# Editing a nanobody against a Streptomyces deaminase-domain protein

The target is the CMP/dCMP-type deaminase domain-containing protein from Streptomyces longispororuber.

Target sequence: MTPVFCTRRRFLSVASSVASSAVAVPSATGSAPSDERPDGQWWTGPWPTGLRAAAVRAMPAAVAYARSGRWPFGAVLVAADSGEVVAGAANTVQDEDPTAHAEMNVLRSATARGLSMARHVVVSTAEPCPMCAGALLWAGVRAVVFGTSSARIAALGVPQIALPFETVARHSTLGPHPAVGGGVRTDLTDPLYRAMARRRRRGRAG

Starting nanobody, numbered sequentially rather than by an antibody scheme: QVQLQESGGGLVQAGGSLRLSCAASGSNHINYNIGWYRQAPGKQREFVAISEVEFHYAAGSVKGRFTISRDNAKNTVYLQMNSLEPEDTAVYYCNVLNTVPGYWGQGTQVTVSA

Co-folded model of the target and the binder:
Amino acid sequence: MTPVFCTRRRFLSVASSVASSAVAVPSATGSAPSDERPDGQWWTGPWPTGLRAAAVRAMPAAVAYARSGRWPFGAVLVAADSGEVVAGAANTVQDEDPTAHAEMNVLRSATARGLSMARHVVVSTAEPCPMCAGALLWAGVRAVVFGTSSARIAALGVPQIALPFETVARHSTLGPHPAVGGGVRTDLTDPLYRAMARRRRRGRAG
Amino acid sequence: QVQLQESGGGLVQAGGSLRLSCAASGSNHINYNIGWYRQAPGKQREFVAISEVEFHYAAGSVKGRFTISRDNAKNTVYLQMNSLEPEDTAVYYCNVLNTVPGYWGQGTQVTVSA
């Protein structure tokens, strides 16, 4: 079922559903402040034993995909049951399709193979943009793990729709909220976006 | 500062095998995440395989025909390519994942004849 809930309204329109809230402030993570200051990786939701480590271990493969294209965005799919990487893709927007982000390519490949997204983790070099976030939520992925945040990429001067994944997910009334990990292996992912920012600056100057 | 050198390319008949080498030099006390890539004329560069210290992964496009391994004592990563087909013809590159993207060496040519 695709609930069509789209109402632009001040918080007043939404306040009617706050009744009997024992916790006034929702928490996407135990303490997930802005990525500009945070040091390390952070996680929300419950994770099966070993699956976080498998997602961390898979980030180098996502980075490898990211390096194959003009735009350094890559993603891989990790099977929740085995912890193994079973699919991956790079961003291919330069080819024809402006929506061919790495996450979109992984989802399309996975669904073409009949894989159940509810049993898979998407590991991306960058925080999914709002388009990819919506797609991941519609696909019902078990979890989303990412390296460099949209906010950090934007701060480097690379254009982004810098709405956080958790913000998109929080507005969803679809099935179970995916578990999330962020800031994973930024030692490998941040250099991708620093290099992209340098290329864009040189291109504008020249 | 790591410098990489690809070798082992050449001409081989379909169904044959080759082993490519990626030898690292320079900063010898750092084990790097080494990826193999290939690019055929007129096509986009394609990811082939990656080796990290305890993790190896080959892209689905090579369907277990290619196996990546490493010899840390020699700072060398190998790409074993079996059951080669003409569509595997390309220049093969190795690259360090945690360096600046876009710096590619000369690579090693692999040509698979029918």
């Amino acid at each position: 079922m695709t609930p069509v809930f789209c109402t632009r309204r001040r918080f007043l329109s939404v306040a009617s559903s706050v009744a009997s809230s024992a916790v006034a402030v929702p928490s996407a993570t135990g303490s997930a402040p802005s990525d500009e200051r945070p040091d390390g990786q952070w996680w929300t939701g419950p994770w099966p034993t070993g699956l976080r480590a498998a997602a961390v271990r898979a980030m180098p493969a996502a980075v490898a995909y990211a390096r194959s294209g003009r735009w350094p965005f890559g993603a891989v799919l990790v099977a929740a049951d085995s912890g193994e990487v079973v699919a991956g893709a790079a961003n291919t927007v330069q080819d024809e399709d402006p929506t061919a982000h790495a996450e979109m390519n992984v989802l399309r490949s996975a669904t073409a193979r009949g894989l159940s997204m509810a049993r898979h983790v998407v590991v991306s070099t960058a925080e999914p943009c709002p388009m990819c976030a919506g797609a991941l939520l519609w696909a019902g992925v078990r979890a989303v793990v990412f390296g460099t945040s949209s906010a950090r990429i934007a701060a480097l001067g690379v254009p982004q729709i810098a709405l956080p994944f958790e913000t998109v997910a929080r507005h969803s009334t679809l099935g179970p909220h995916p578990a999330v990990g962020g800031g994973v292996r930024t030692d490998l992912t941040d250099p991708l976006y620093r290099a992209m920012a340098r290329r864009r600056r040189r291109g504008r100057a020249g | 500062q790591v410098q990489l050198q690809e070798s082992g390319g050449g001409l081989v008949q379909a169904g044959g095998s080759l082993r490519l080498s990626c030898a690292a030099s320079g900063s010898n006390h750092i084990n790097y995440n080494i990826g193999w890539y290939r690019q055929a004329p007129g096509k986009q560069r394609e990811f082939v395989a990656i080796s990290e210290v305890e993790f190896h992964y080959a892209a689905g496009s090579v369907k277990g025909r290619f196996t990546i391994s490493r010899d840390n004592a020699k700072n060398t990563v190998y790409l074993q390519m079996n059951s080669l087909e003409p569509e595997d013809t390309a220049v093969y590159y190795c690259n360090v994942l945690n360096t600046v993207p876009g710096y590619w060496g000369q690579g090693t040519q692999v040509t698979v004849s029918a």

Every structure here, and every verdict on whether binding rises, falls or holds, is computed rather than measured.

## E52D and P101L

Do E52D and P101L together help or harm binding?

Prediction: They harm it. In the starting design, our incumbent, E52 in CDR2 forms a salt bridge with target R185, while P101 in CDR3 rests against target R67, L192 and A195. Aspartate has a shorter reach, and leucine lacks proline's rigidity. Either could matter, but the variant has no reliable pose to inspect.

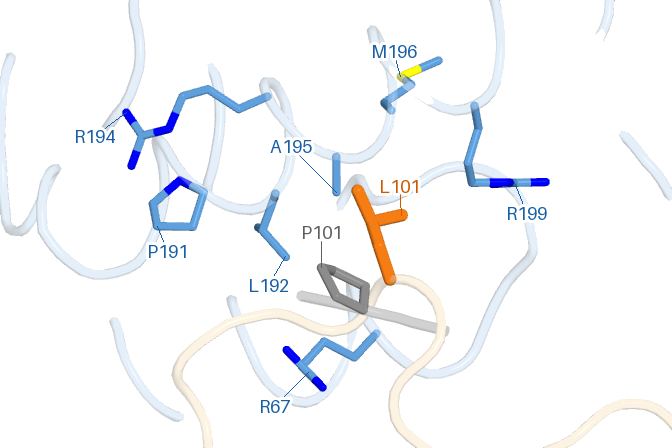
P101L laid onto the earlier pose near target R67, L192 and A195, with the old side chain gray, the new one orange and target residues blue. Dashes in these pictures mark polar contacts in a single prediction; only those that persist from model to model count as bonds in the text.

## F55N and L97V

Does the F55N, L97V variant hold the target more tightly?

Prediction: Seemingly not; its grip loosens. The incumbent's F55 lies against target A61 and V85, and its L97 against target V63, A64 and R67. The variant cannot be placed with confidence. Polar asparagine and shorter valine may cover this largely nonpolar surface less well.

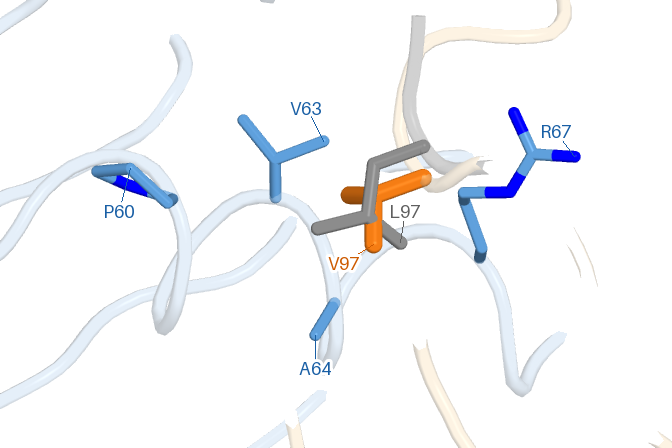
L97V laid onto the earlier pose, beside target V63, A64 and R67.

## I50T and F55L

Does the I50T, F55L variant gain or lose affinity against the incumbent?

Prediction: It loses affinity. Binder I50 covers target P60, A61 and A64, sharing A61 with binder F55. Such small helix residues plausibly need bulky hydrophobic partners, and both edits remove bulk, though the new contacts are uncertain.

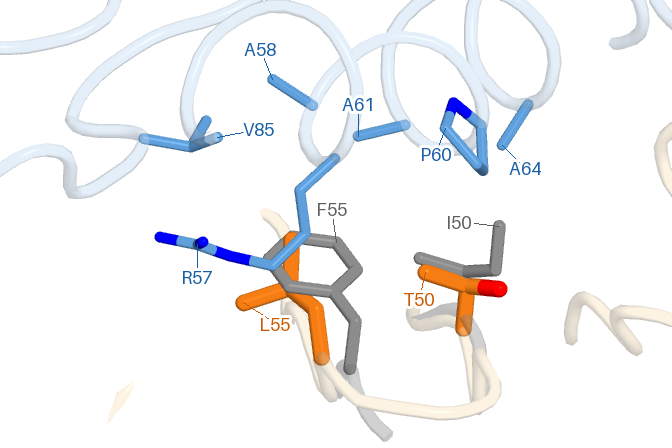
I50T and F55L laid onto the earlier pose, near target P60, A61, A64 and V85.

## Y57F and V100D

Do Y57F and V100D help or harm?

Prediction: They help, and both enter the incumbent. In CDR2, F57 gives up tyrosine's hydrogen bond to target Y65 but still touches target A61, Y65 and V85, while binder I50 slips off A61. In CDR3, V100 only grazed target R67 and R198; D100 meets target P191 and forms salt bridges with R194 and R198. Charge pairing is an attractive explanation, but this variant cannot divide the credit.

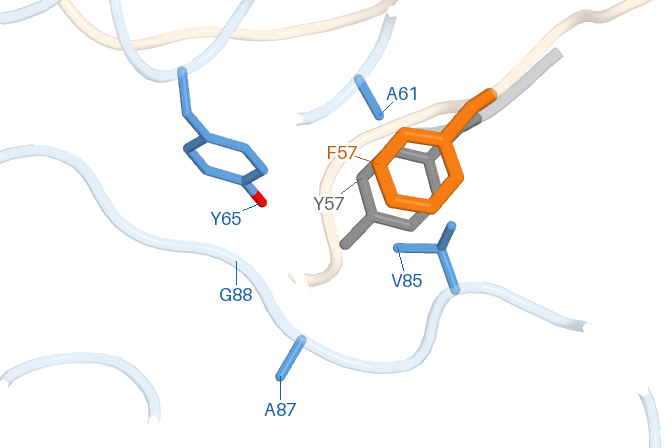
Y57F beside target A61, Y65 and V85.

## N95Q

Does the N95Q variant hold on more tightly?

Prediction: Seemingly not; its hold weakens. N95 in CDR3 hydrogen-bonds to target R67, whereas Q95 scarcely touches it. The amide is retained, so the extra carbon probably carries it out of position.

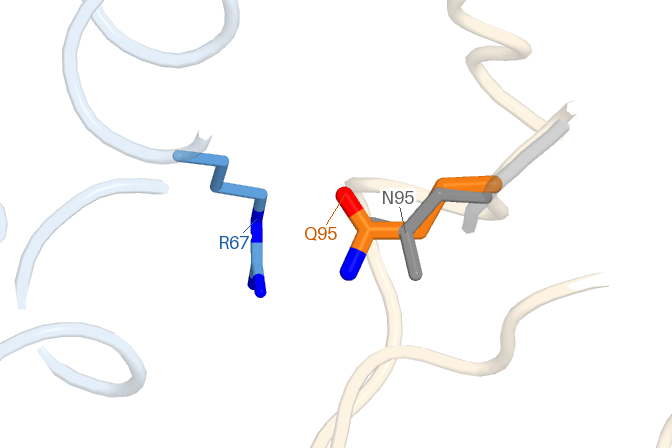
N95Q beside target R67.

## L97M and N98W

Is affinity gained or lost with L97M and N98W?

Prediction: It is lost, by a wide margin. Binder L97 fits against target V63, A64 and R67, and binder N98 against target L188. No dependable pose emerges for the variant. Flexible methionine may fit less snugly, or tryptophan may be too large.

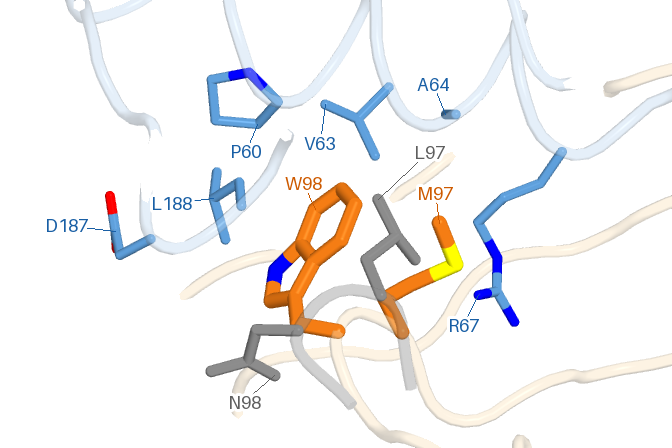
L97M and N98W near target V63, A64, R67 and L188.

## F57E

Put plainly, does F57E help or harm?

Prediction: It harms binding greatly. The binder's ring sits on target A61, Y65 and V85. Glutamate's placement is unresolved, but burying a charge on that hydrophobic patch would probably be costly.

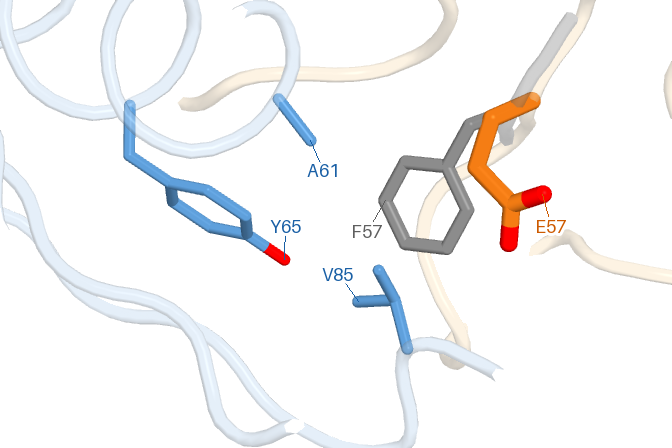
F57E with target A61, Y65 and V85.

## N33L

Does the N33L variant grip more tightly?

Prediction: Seemingly yes, and it becomes the incumbent. N33 in CDR1 only brushes target R185 and L188, while L33 settles against target P60 and L188. That hydrophobic contact apparently outweighs the losses elsewhere: binder N95 drops its hydrogen bond to target R67, and binder N98 leaves target L188.

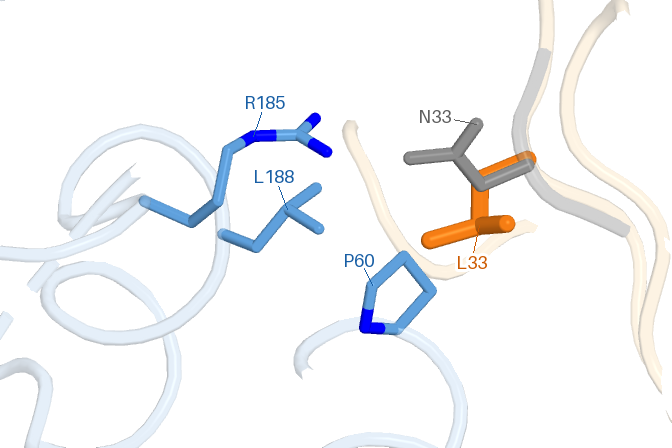
N33L among target P60, R185 and L188.

## L33R and F55G

Does the L33R, F55G variant gain or lose affinity?

Prediction: It loses a great deal. The incumbent's L33 touches target P60 and L188, and its F55 now lies along target R57, P60 and A61. Arginine brings charge to a nonpolar spot, and glycine removes the ring entirely. Without a trustworthy pose, both remain suspects.

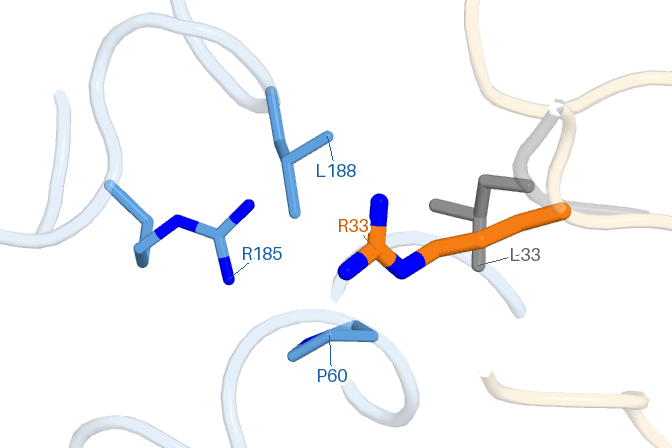
L33R near target P60, R185 and L188.

## T99E

Does T99E help or harm?

Prediction: Neither, really, so the incumbent stays. Binder T99 hardly touches target R67, and E99 only skims R67 and P191, suggesting a peripheral side chain. Binder I50 regains target A61, and binder N95 and the V96 backbone hydrogen-bond to target R67, without evident benefit.

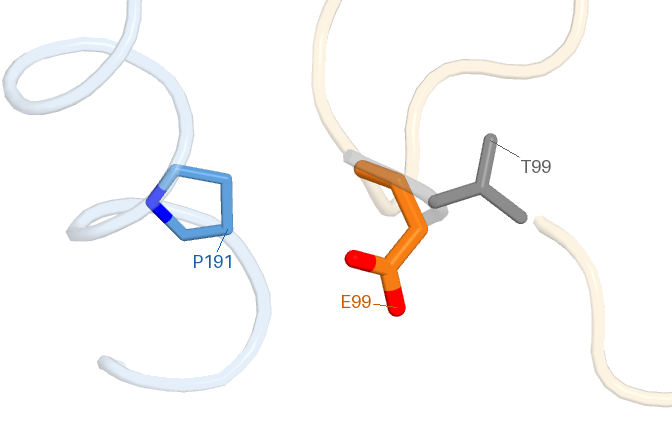
T99E near target P191.

## D100Y

Does the D100Y variant hold the target more firmly?

Prediction: Seemingly not; its grip loosens sharply. Tyrosine leans on target A195 and R198 but forfeits aspartate's salt bridges with R194 and R198. Because this edit comes alone, it supports the inference that these arginines favor a negative charge over aromatic packing.

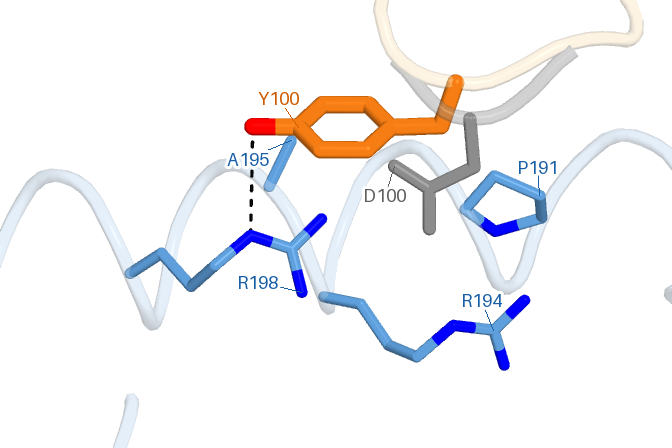
D100Y beside target P191, R194, A195 and R198.

## L33Y and T99S

Do L33Y and T99S bring a gain or a loss of affinity?

Prediction: Neither; affinity is about conserved, and the incumbent stands. Binder Y33 keeps target P60 but not L188. The binder's S99 backbone and N95 hydrogen-bond to target R67, and its P101 gains target A195. Meanwhile, binder E52, F55 and D100 lose target R185, P60 and P191, respectively. These changes may cancel.

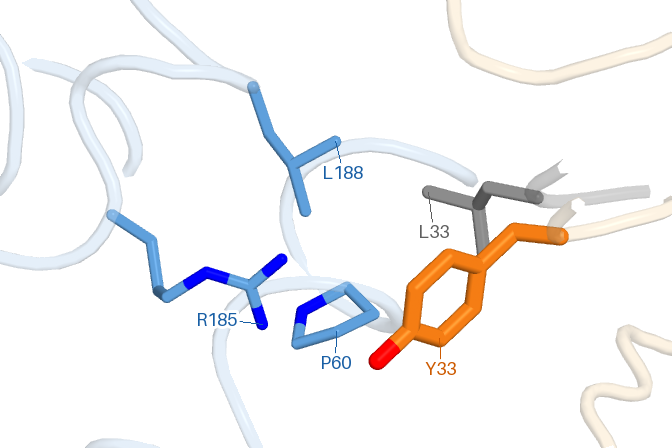
L33Y near target P60, R185 and L188.

## F57K

Is F57K a help or a harm to binding?

Prediction: A harm. Lysine trades the ring's contacts with target A61 and V85 for a salt bridge with target E84. Binder I50, F55 and L97 also lose target A64, P60 and V63, respectively. The salt bridge apparently cannot repay that packing.

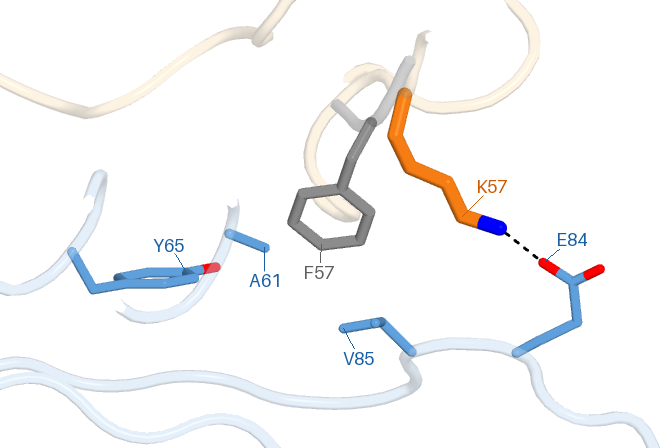
F57K with target A61, Y65, E84 and V85.

## F57L and T99Y

Does the F57L, T99Y variant hold on more tightly?

Prediction: Seemingly not; its grip slackens. Binder L57 reaches target V85 but no longer A61, and binder F55 loses target P60. The binder's Y99 backbone and N95 gain hydrogen bonds to target R67. Thinner packing is a plausible cause, although neither edit is tested alone.

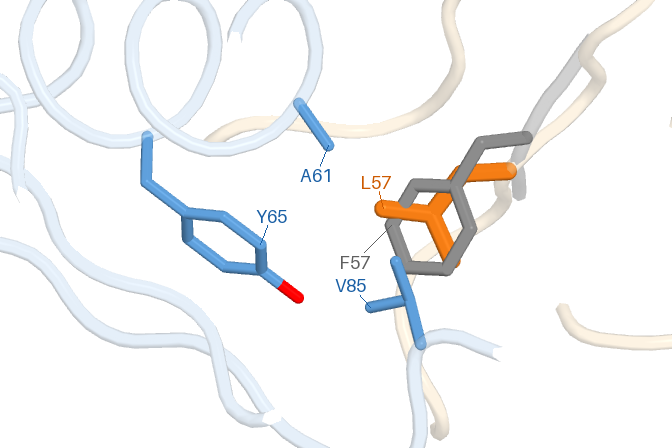
F57L near target A61, Y65 and V85.

## F55Y and F57W

Does the F55Y, F57W variant gain or lose affinity?

Prediction: It loses heavily. Binder Y55 hydrogen-bonds to the backbone of target R57 and keeps R57 and P60, but loses A61. Binder W57 covers target A61, Y65 and V85, while binder D100 leaves target P191. These contacts do not explain so large a drop.

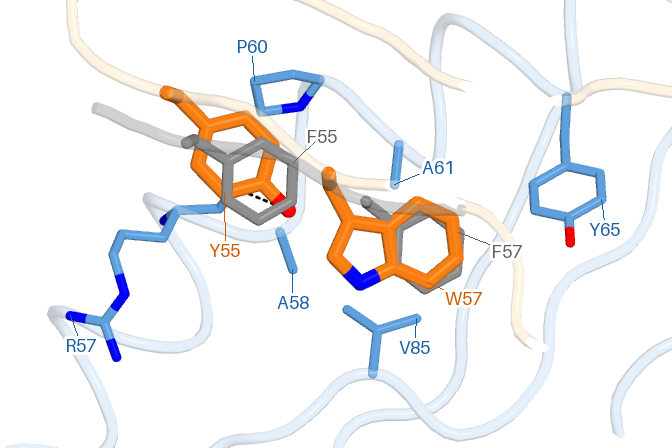
F55Y and F57W beside target R57, P60, A61, Y65 and V85.

## G102S

Does G102S help or harm?

Prediction: It helps, and joins the incumbent. Glycine and serine alike make only glancing contact with target R67, so the contacts offer no explanation. Serine might steady CDR3 by restricting its backbone.

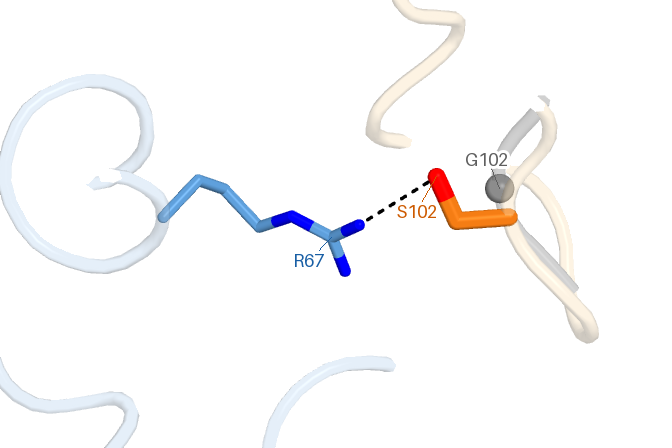
G102S near target R67.

## The resulting design

The best design carries N33L, Y57F, V100D and G102S. It is predicted to bind far better than the start, with moderate confidence in the modelled interface.

Final sequence: QVQLQESGGGLVQAGGSLRLSCAASGSNHINYLIGWYRQAPGKQREFVAISEVEFHFAAGSVKGRFTISRDNAKNTVYLQMNSLEPEDTAVYYCNVLNTDPSYWGQGTQVTVSA

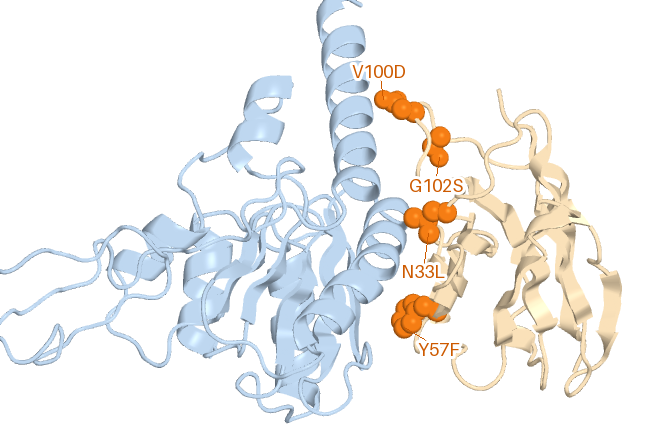
The whole final complex, with the target pale blue, the binder pale orange and side chains that differ from the start as orange spheres.

## What does this target want from a binder?

The predictions favor hydrophobic cover for the target's helical face from R57 to S68, along with nearby V85 and L188. Binder L33, I50, F55, F57 and L97 supply it, together with framework Y37 and F47, which remain untested. Phenylalanine fares best at binder positions 55 and 57, and leucine beats asparagine at 33, where tyrosine is tolerated alongside T99S.

Around that patch, they favor acidic side chains facing arginines: binder D100 for target R194 and R198 and, less certainly, binder E52 for target R185. In CDR3, serine is preferred to glycine at 102 and asparagine to glutamine at 95, while 99 appears fairly tolerant.

They argue against either charge at binder position 57 and against tyrosine at 100. On the weaker evidence of paired edits, they also discourage shrinking the hydrophobic side chains or enlarging the rings at 55 and 57.